Design review of an antibody Fv against a Bacteroidota acyl carrier protein

The starting design was an antibody Fv that sat against a mostly helical, acidic face of an acyl carrier protein from Bacteroidota. All structures and binding effects described here were predicted by computation, and none was measured.

Target sequence: MSEIAEKVKAIIIDKLGVEASEVTPEASFTNDLGADSLDTVELIMEFEKEFNVSIPDDQAENIGTVGQAISYLEEHAK

Starting design: VH: EVQLVQSGAEVKKPGESLKISCKASGYIPTYKLIGWVRQMPGKGLEWMGIILIGDSATRYSPSFQGQVTISADKSISTAYLQWSSLKASDTAMYYCARLDIRYFAFDYWGQGTLVTVSS VL: DIQMTQSPSSLSASVGDRVTITCQASQDIGYDLNWYQQKPGKAPKLLIYDASTLYTGVPSRFSGSGSGTDFTLTISSLQPEDIATYYCQQGYVKLRFTFGQGTKVEIK

In silico complex, binder last:
């Protein structure tokens, strides 16, 4: 698991209060991990801060799963 | 360009209900996050809470939890702040402001709604 | 909640003076500190975000610095139109915001 993936998973566990085993690449923030829309906004903000990236609103809308978040950050945080 | 237009000034008596509004227009961002801020006469700014207009998800400041209701009407891009029973201590200026996630800051503010509650 | 304490509460300065306003957070907030200007009778306006980044259209005489718990807003050469109350605001904790109590700046 990449360093980015480990950091993303840790943020999700902390912010959503979920178990590590629930945080799979396929897991949906809202459908599987219990996030409401403000939790999702908060996660995007934490990812931008942790990885020193900017995630435009239209790209943030497309980040609905753990795997999508990891993929975006791996592409743009390098 | 984003504009936040608030409803007009209100003069009310203690015990009355009130609902004030904040209409967002202009550029339509993916997230319409509207916060409410109170400013009592001669005092500073106090964050009250925030709402995502699209699905009405809300967060309240602990100081305002249970004291006011924040709501939205997605169809007209409008956020609301309401009291079921006003107190004289609710006399204040109330601002709405947009949270821009690019800046993590309130970058556009409404003009304010003055609420005066007196016997 | 994170408490934000500004100093001084008010100040008077002459046109052209360097003005410094401080803001202290009750805990480490990294760089998650914004500054706002509120002119008399007007809504607040964003000046600085992320402690030191100037918002678009803000004059270059404004600058911000600091991190952690101690932050500074500086006006390098005070102008008459800078009469306002200045507020710091943290956004560190989970869409929970707190403002400092404000610093009123006047021309003497």

Binder residues carry H: for the heavy chain or L: for the light chain, and target residues have no prefix. Numbering runs sequentially along each chain rather than following an antibody scheme.

In CDR-H2, H:Arg59 formed salt bridges with Asp36 and Asp39, and H:Asp55 hydrogen-bonded to Ser37. H:Leu52, H:Ala57, H:Arg59 and L:Leu95 gathered around Leu38. In CDR-H1, H:Thr30 lay against Asp57 and Glu61, and H:Tyr31 against Val41, while H:Phe104 in CDR-H3 covered Met45. L:Lys94 rested on Glu42, and L:Asp32 paired with Lys49.

Design 1, H:Leu33Phe + H:Arg59Leu, ranked worse than the starting design, which remained the current lead. H:Leu33 in CDR-H1 had only grazed Leu38 and Val41, whereas H:Arg59 had engaged Asp36, Asp39 and Leu38. The variant could not be placed reliably on the target, so its contacts were unknown. Leucine cannot pair with aspartate, which was a plausible cost, but the bulkier phenylalanine may also have interfered.

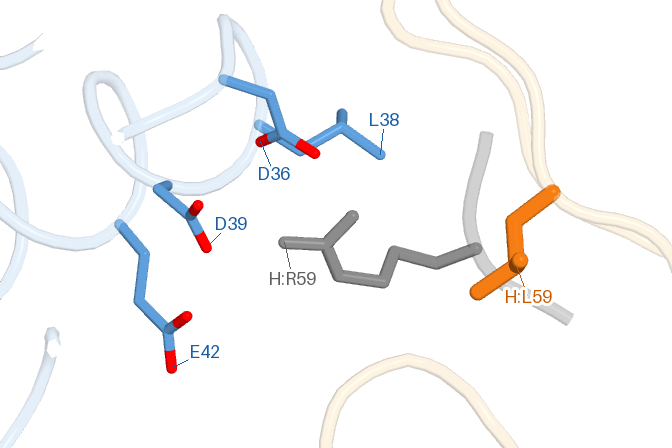
H:Arg59Leu is shown with Asp36, Leu38, Asp39 and Glu42, with the old side chain in gray, the new one in orange and the target's residues in blue. Here and below, any dashes link polar atoms that lie close in one sampled model; only those that persist from model to model count as bonds in the text.

With H:Arg102His + L:Gly30Asp, design 2 had stronger predicted binding and became the current lead. H:Arg102 in CDR-H3 had held no consistent contact, and the histidine just reached Glu48 and Ser54. L:30 in CDR-L1 had no lasting contact as either glycine or aspartate. The compact imidazole may have fitted this edge of the site better than a long arginine, but such faint contacts did not explain the gain or show which substitution supplied it.

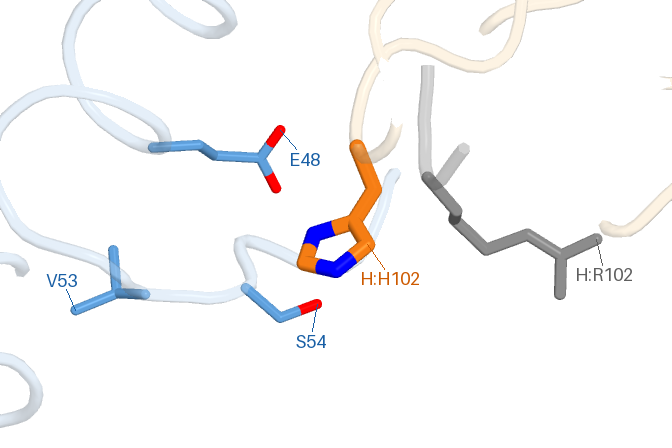
H:Arg102His is shown with the target's Glu48, Val53 and Ser54.

Design 3 added H:Leu52Asn + H:Ala57Val in CDR-H2, and the predicted effect was positive. At H:52, nonpolar contact with Leu38 gave way to a hydrogen bond with Ser37. Valine at H:57 kept alanine's contact with Leu38 and extended to Asp36. Nearby, H:Leu33 settled onto Val41, while H:Thr30 lost a hydrogen bond to Glu61. The pair appeared complementary, with an amide serving the serine hydroxyl and a larger nonpolar group covering the leucine. Both substitutions were carried forward into the current lead.

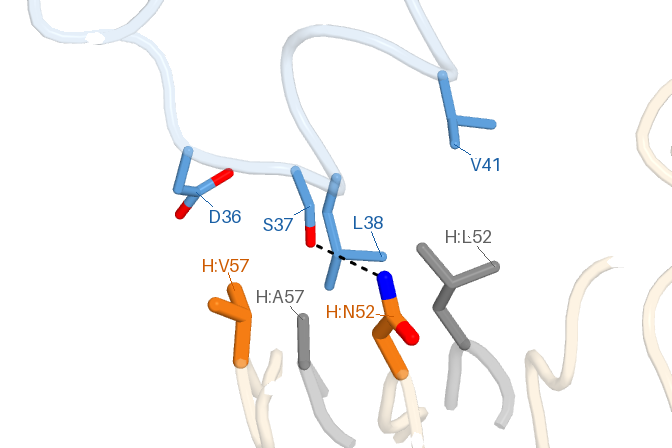
H:Ala57Val and H:Leu52Asn are shown with the target's Asp36, Ser37, Leu38 and Val41.

H:Tyr31Leu + H:Asn52Pro, design 4, produced a large predicted loss and was dropped. The tyrosine had lain against Asp57, but leucine only skimmed Val41, Asp57 and Ala60. Proline touched Leu38 and gave up the hydrogen bond to Ser37. Losing the ring's broad surface, losing the amide and constraining the CDR-H2 backbone could each have contributed.

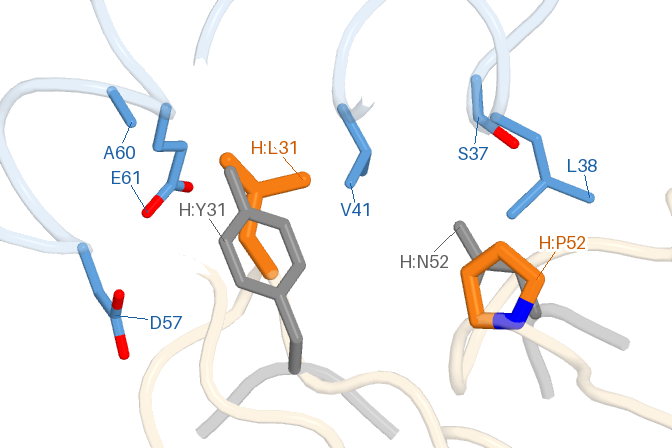
H:Tyr31Leu and H:Asn52Pro are shown with the target's Ser37, Leu38, Val41, Asp57, Ala60 and Glu61.

Design 5, H:Ile101Thr + L:Asp50Ile, ranked about level with the current lead and was not kept. Threonine in CDR-H3 met Val41 as isoleucine had, and H:Phe104 gained contact with the same residue. L:50 in CDR-L2 made no sustained contact in either form. This suggested that H:101 did not need a large hydrophobic side chain.

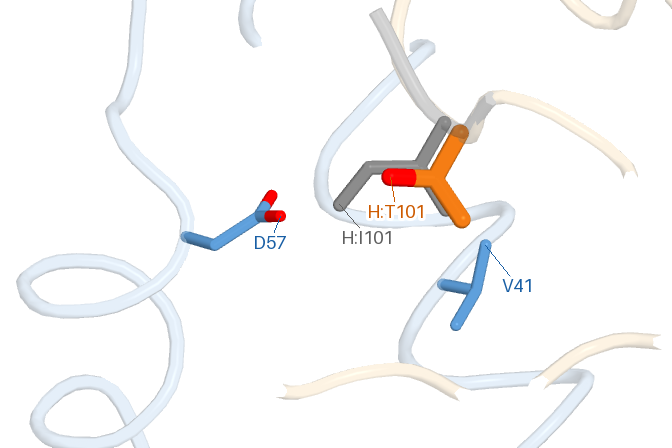
H:Ile101Thr is shown with the target's Val41 and Asp57.

For design 6, H:Thr58Val + L:Lys94His, the predicted effect was neutral, and the current lead stood. H:58 only brushed Leu38 before and after. L:Lys94 in CDR-L3 had rested on Glu42 and Met45, with its charge close to the like charge of Lys49. Histidine avoided that pairing and hydrogen-bonded to Glu42 but no longer covered Met45, and L:Asp30 came against Lys49. These small gains and losses may have cancelled.

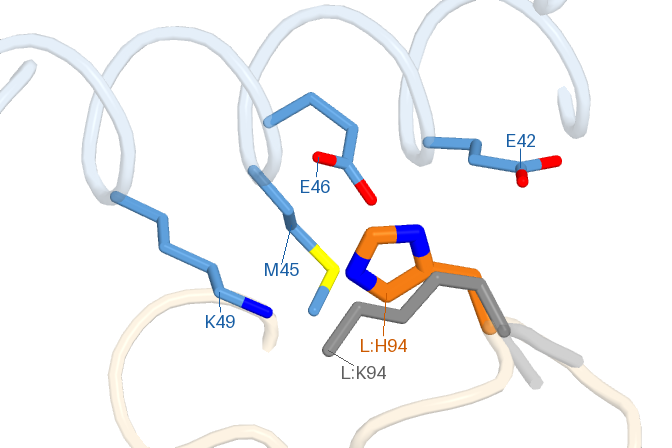
L:Lys94His is shown with the target's Glu42, Met45, Glu46 and Lys49.

Design 7 tried H:Leu33Asn + H:Asn52Ala, which was computed to be strongly unfavorable. In the current lead, H:Leu33 bore on Leu38 and Val41, and the polar asparagine scarcely reached either. Alanine at H:52 touched Leu38 but could not hydrogen-bond to Ser37. The design thus lost both nonpolar and polar contact on one short stretch of helix, probably the reason for the size of the drop, and it was discarded.

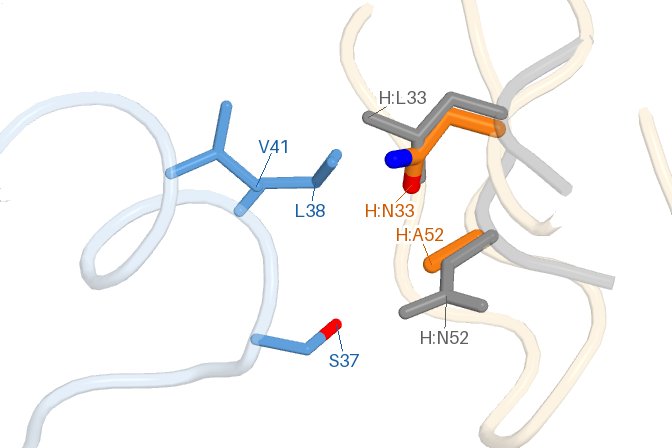
H:Asn52Ala and H:Leu33Asn are shown with the target's Ser37, Leu38 and Val41.

Predicted binding was weaker for design 8, H:Val57Ile + H:His102Lys, so neither substitution was retained. Isoleucine made the same contacts as valine, with Asp36 and Leu38. H:His102 by now hydrogen-bonded to Glu48 and Asp57 in the current lead, and lysine found no stable partner, although H:Thr30 recovered its bond to Glu61. The loss of the histidine's bonds was the likelier cause. A positive charge on a flexible chain did not ensure contact, even among acidic residues.

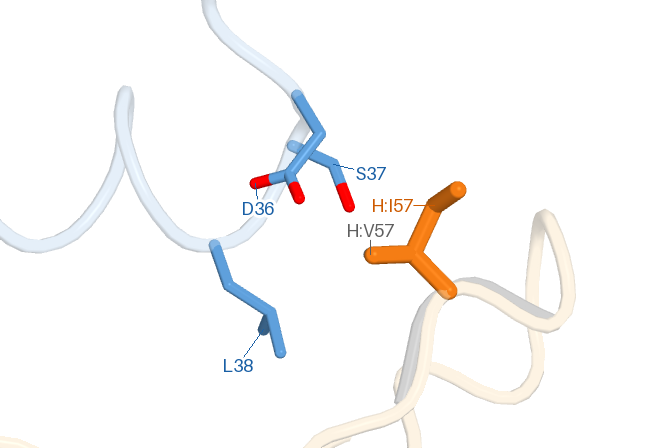
H:Val57Ile is shown with the target's Asp36, Ser37 and Leu38.

Design 9, H:Ile101Pro + L:Leu95Phe, gave a predicted gain and took over as the current lead. Proline exchanged isoleucine's contact with Val41 for glancing contacts with Val41, Met45 and Asp57, and H:Phe104 came onto Val41. In CDR-L3, leucine had touched Leu38 and Glu42, whereas phenylalanine engaged only Leu38. Proline may have steadied CDR-H3, and the aromatic ring may have covered Leu38 more fully, but the contacts alone did not establish either explanation.

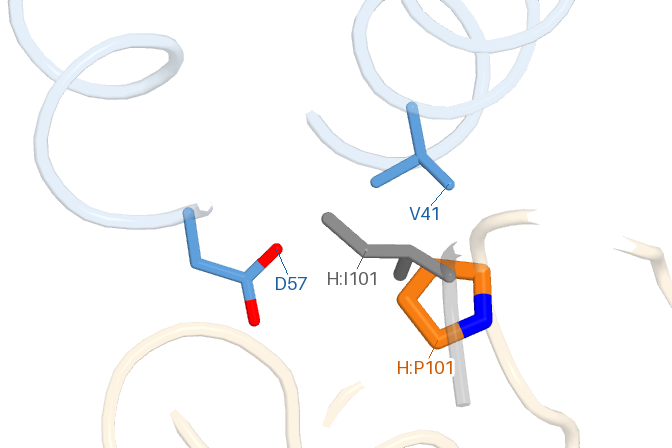
H:Ile101Pro is shown with the target's Val41 and Asp57.

L:Tyr31Thr + L:Lys94Arg left predicted binding essentially unchanged in design 10, which was not adopted. Neither residue at L:31 in CDR-L1 held onto the target. Arginine kept lysine's contacts with Glu42 and Met45 and added a salt bridge to Glu46, while H:Thr30 formed a hydrogen bond to Glu61. The arginine also sat close to Lys49, where repulsion may have offset the new bridge.

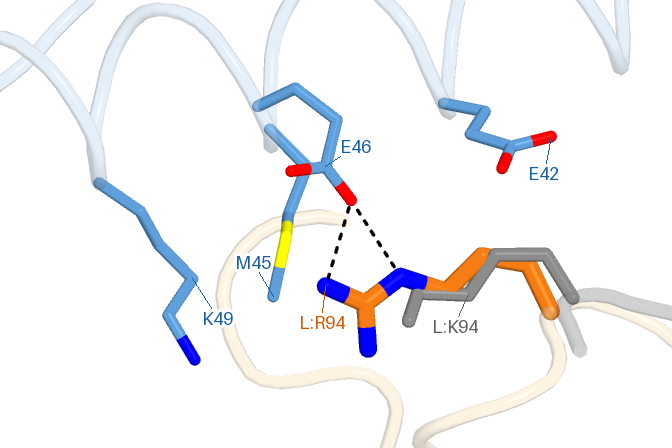
L:Lys94Arg is shown with the target's Glu42, Met45, Glu46 and Lys49.

Design 11, H:Leu33Ile + L:Phe95Leu, ranked worse, leaving the current lead in place. Isoleucine touched Leu38 in addition to leucine's partner Val41, and H:Ile50 also reached Leu38. The restored L:Leu95 still met Leu38, so no lost contact accounted for the result. The outcome was consistent with phenylalanine having helped in design 9, although isoleucine's branching close to the backbone could equally have been a poor fit at H:33.

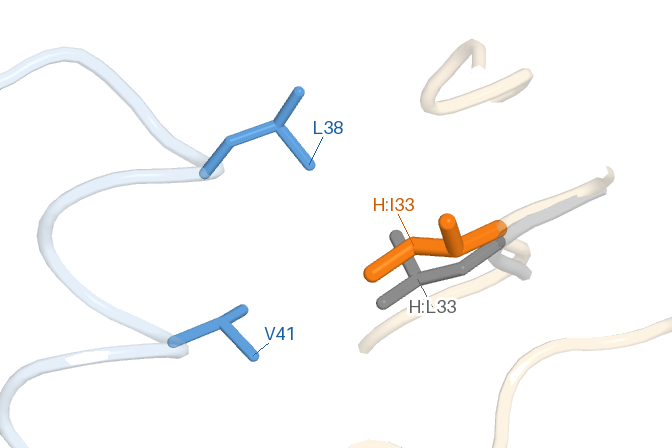
H:Leu33Ile is shown with the target's Leu38 and Val41.

In design 12, H:Asn52Asp + H:Arg59Lys made predicted binding much weaker, and the pair was rejected. Aspartate preserved the hydrogen bond to Ser37. Lysine kept the contact with Leu38 and the salt bridge to Asp39 but lost the bridge to Asp36, presumably because its amine could not span what arginine's broad guanidinium had. H:Asp52 also brought a negative charge toward an acidic patch. Either effect could have mattered, and keeping the Ser37 bond was not sufficient.

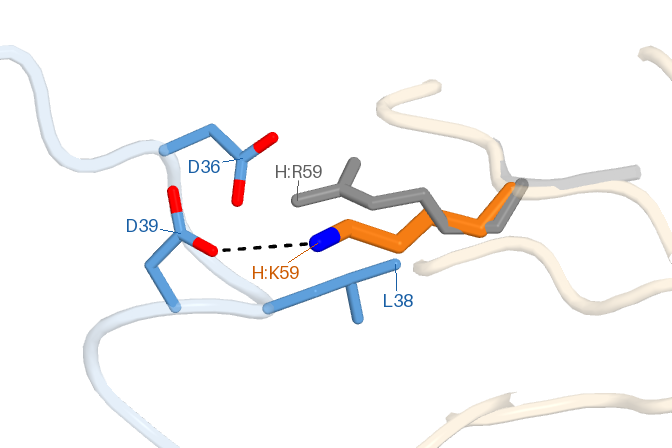
H:Arg59Lys is shown with the target's Asp36, Leu38 and Asp39.

The predicted effect of H:Asn52Ser + L:Tyr31Arg, design 13, was negative, and the current lead held. Serine lost asparagine's hydrogen bond and made only marginal contact with Ser37 and Leu38, probably because it was too short. L:Arg31, like the tyrosine, had no regular partner. The contacts therefore pointed to H:52, though an effect of the added light-chain charge could not be excluded.

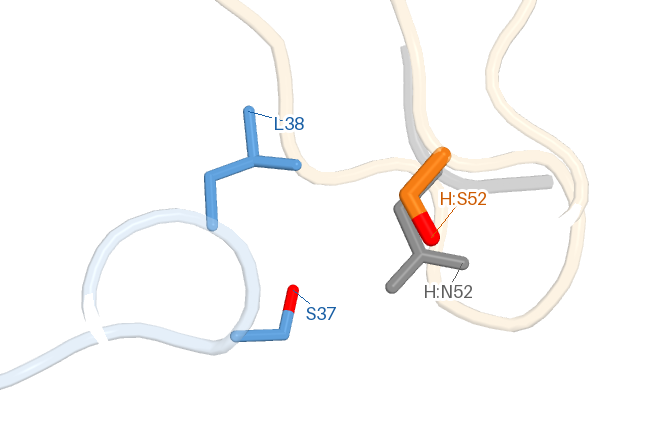
H:Asn52Ser is shown with the target's Ser37 and Leu38.

Design 14 combined H:Tyr31Ile + H:His102Arg and showed a predicted loss, so it was set aside. Isoleucine kept none of the tyrosine's contact with Val41 and Asp57, and neighboring H:Thr30 also came off Asp57. Arginine replaced histidine's hydrogen bonds to Glu48 and Asp57 with passing contact at Met45 and Glu48. Both substitutions loosened the hold around Asp57, in keeping with designs 4 and 8, where aliphatic H:31 and long, basic H:102 had also lost contact.

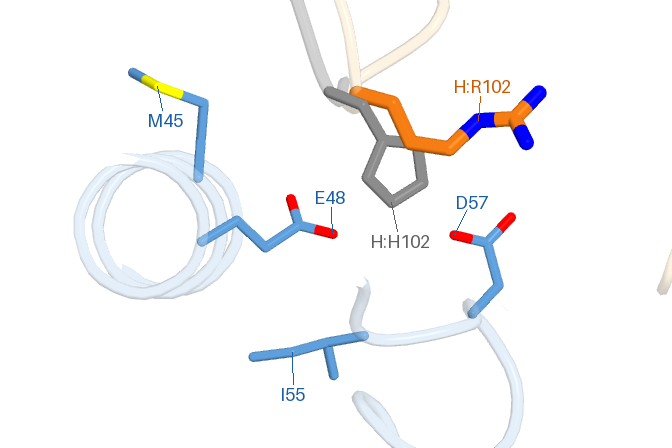
H:His102Arg is shown with the target's Met45, Glu48, Ile55 and Asp57.

Design 15, H:Asp100Asn + L:Lys94Arg, ranked about the same as the current lead and did not replace it. H:100 in CDR-H3 had no persistent contact, whether charged or neutral. Arginine again kept Glu42 and Met45, bridged to Glu46 and lay near Lys49, while H:Thr30 lost contact with Asp57. As in design 10, the added salt bridge came with no net predicted benefit.

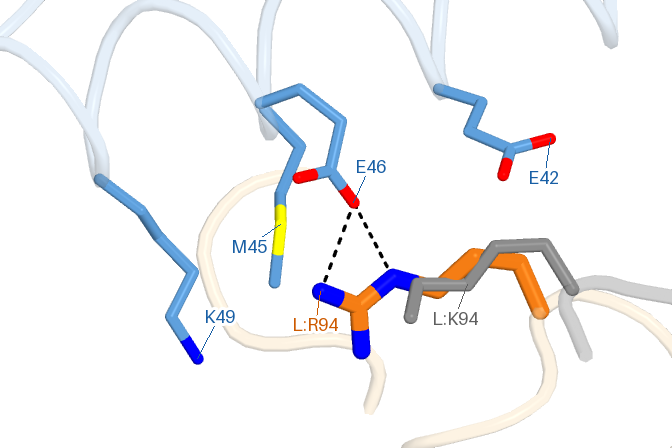
L:Lys94Arg is shown beside the target's Glu42, Met45, Glu46 and Lys49.

Design 16, H:Asn52Tyr + H:Arg59Ile, ranked far worse and was not carried forward. The original residues had bonded to Ser37, Asp36 and Asp39 and touched Leu38, and the variant yielded no trustworthy binding orientation. Tyrosine may have been too bulky for the space beside Ser37, and isoleucine offered no charge to the aspartates. The result echoed design 1, the other case in which H:59 became aliphatic.

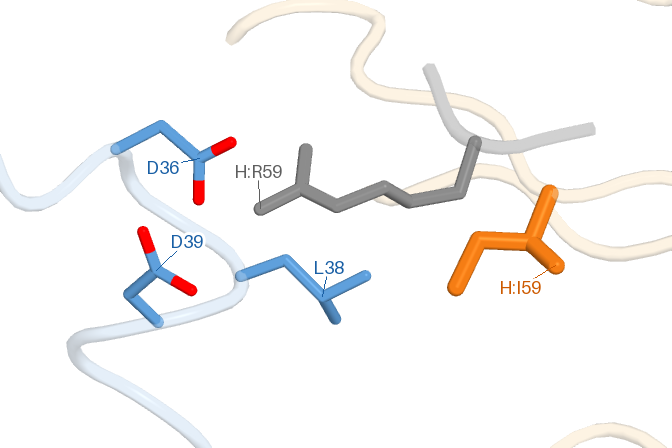
H:Arg59Ile is shown with the target's Asp36, Leu38 and Asp39.

The best design overall was design 9, which carried H:Leu52Asn + H:Ala57Val + H:Ile101Pro + H:Arg102His + L:Gly30Asp + L:Leu95Phe. It ranked far better than the starting design, and its interface was predicted with confidence.

Final design: VH: EVQLVQSGAEVKKPGESLKISCKASGYIPTYKLIGWVRQMPGKGLEWMGIINIGDSVTRYSPSFQGQVTISADKSISTAYLQWSSLKASDTAMYYCARLDPHYFAFDYWGQGTLVTVSS VL: DIQMTQSPSSLSASVGDRVTITCQASQDIDYDLNWYQQKPGKAPKLLIYDASTLYTGVPSRFSGSGSGTDFTLTISSLQPEDIATYYCQQGYVKFRFTFGQGTKVEIK

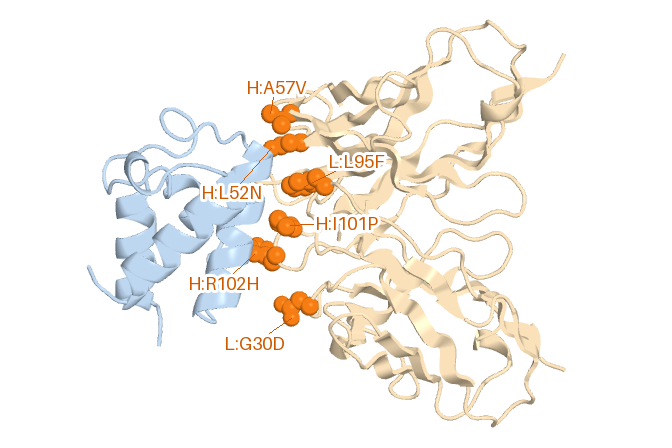
The whole final complex is shown with the target in pale blue, the binder in pale orange and the side chains that differ from the start as orange spheres.

Because substitutions came in pairs, the preferences at individual positions remained inferences. The predictions most clearly favored a precise polar fit to the stretch from Asp36 to Asp39, with arginine at H:59 bridging the aspartates and a neutral asparagine at H:52 joining H:Asp55 on Ser37. Beside this, they favored nonpolar cover for Leu38, Val41 and Met45, supplied by H:Val57, L:Phe95, H:Leu33 and H:Phe104, with proline at H:101. Around Glu48 and Asp57 they favored rings, namely a hydrogen-bonding histidine at H:102 and tyrosine at H:31. The L:Asp32 salt bridge to Lys49 persisted but was never varied, while L:94 accepted lysine, histidine or arginine with little predicted difference.

The predictions argued against replacing H:Arg59, even with lysine, and against trading H:Asn52 for a smaller, bulkier, acidic or nonpolar residue. They also disfavored the replacements tried for H:Leu33, aliphatic residues at H:31 and long basic side chains at H:102. Acidic as this target was, the predictions favored side chains whose shape and reach matched a particular partner over positive charge alone.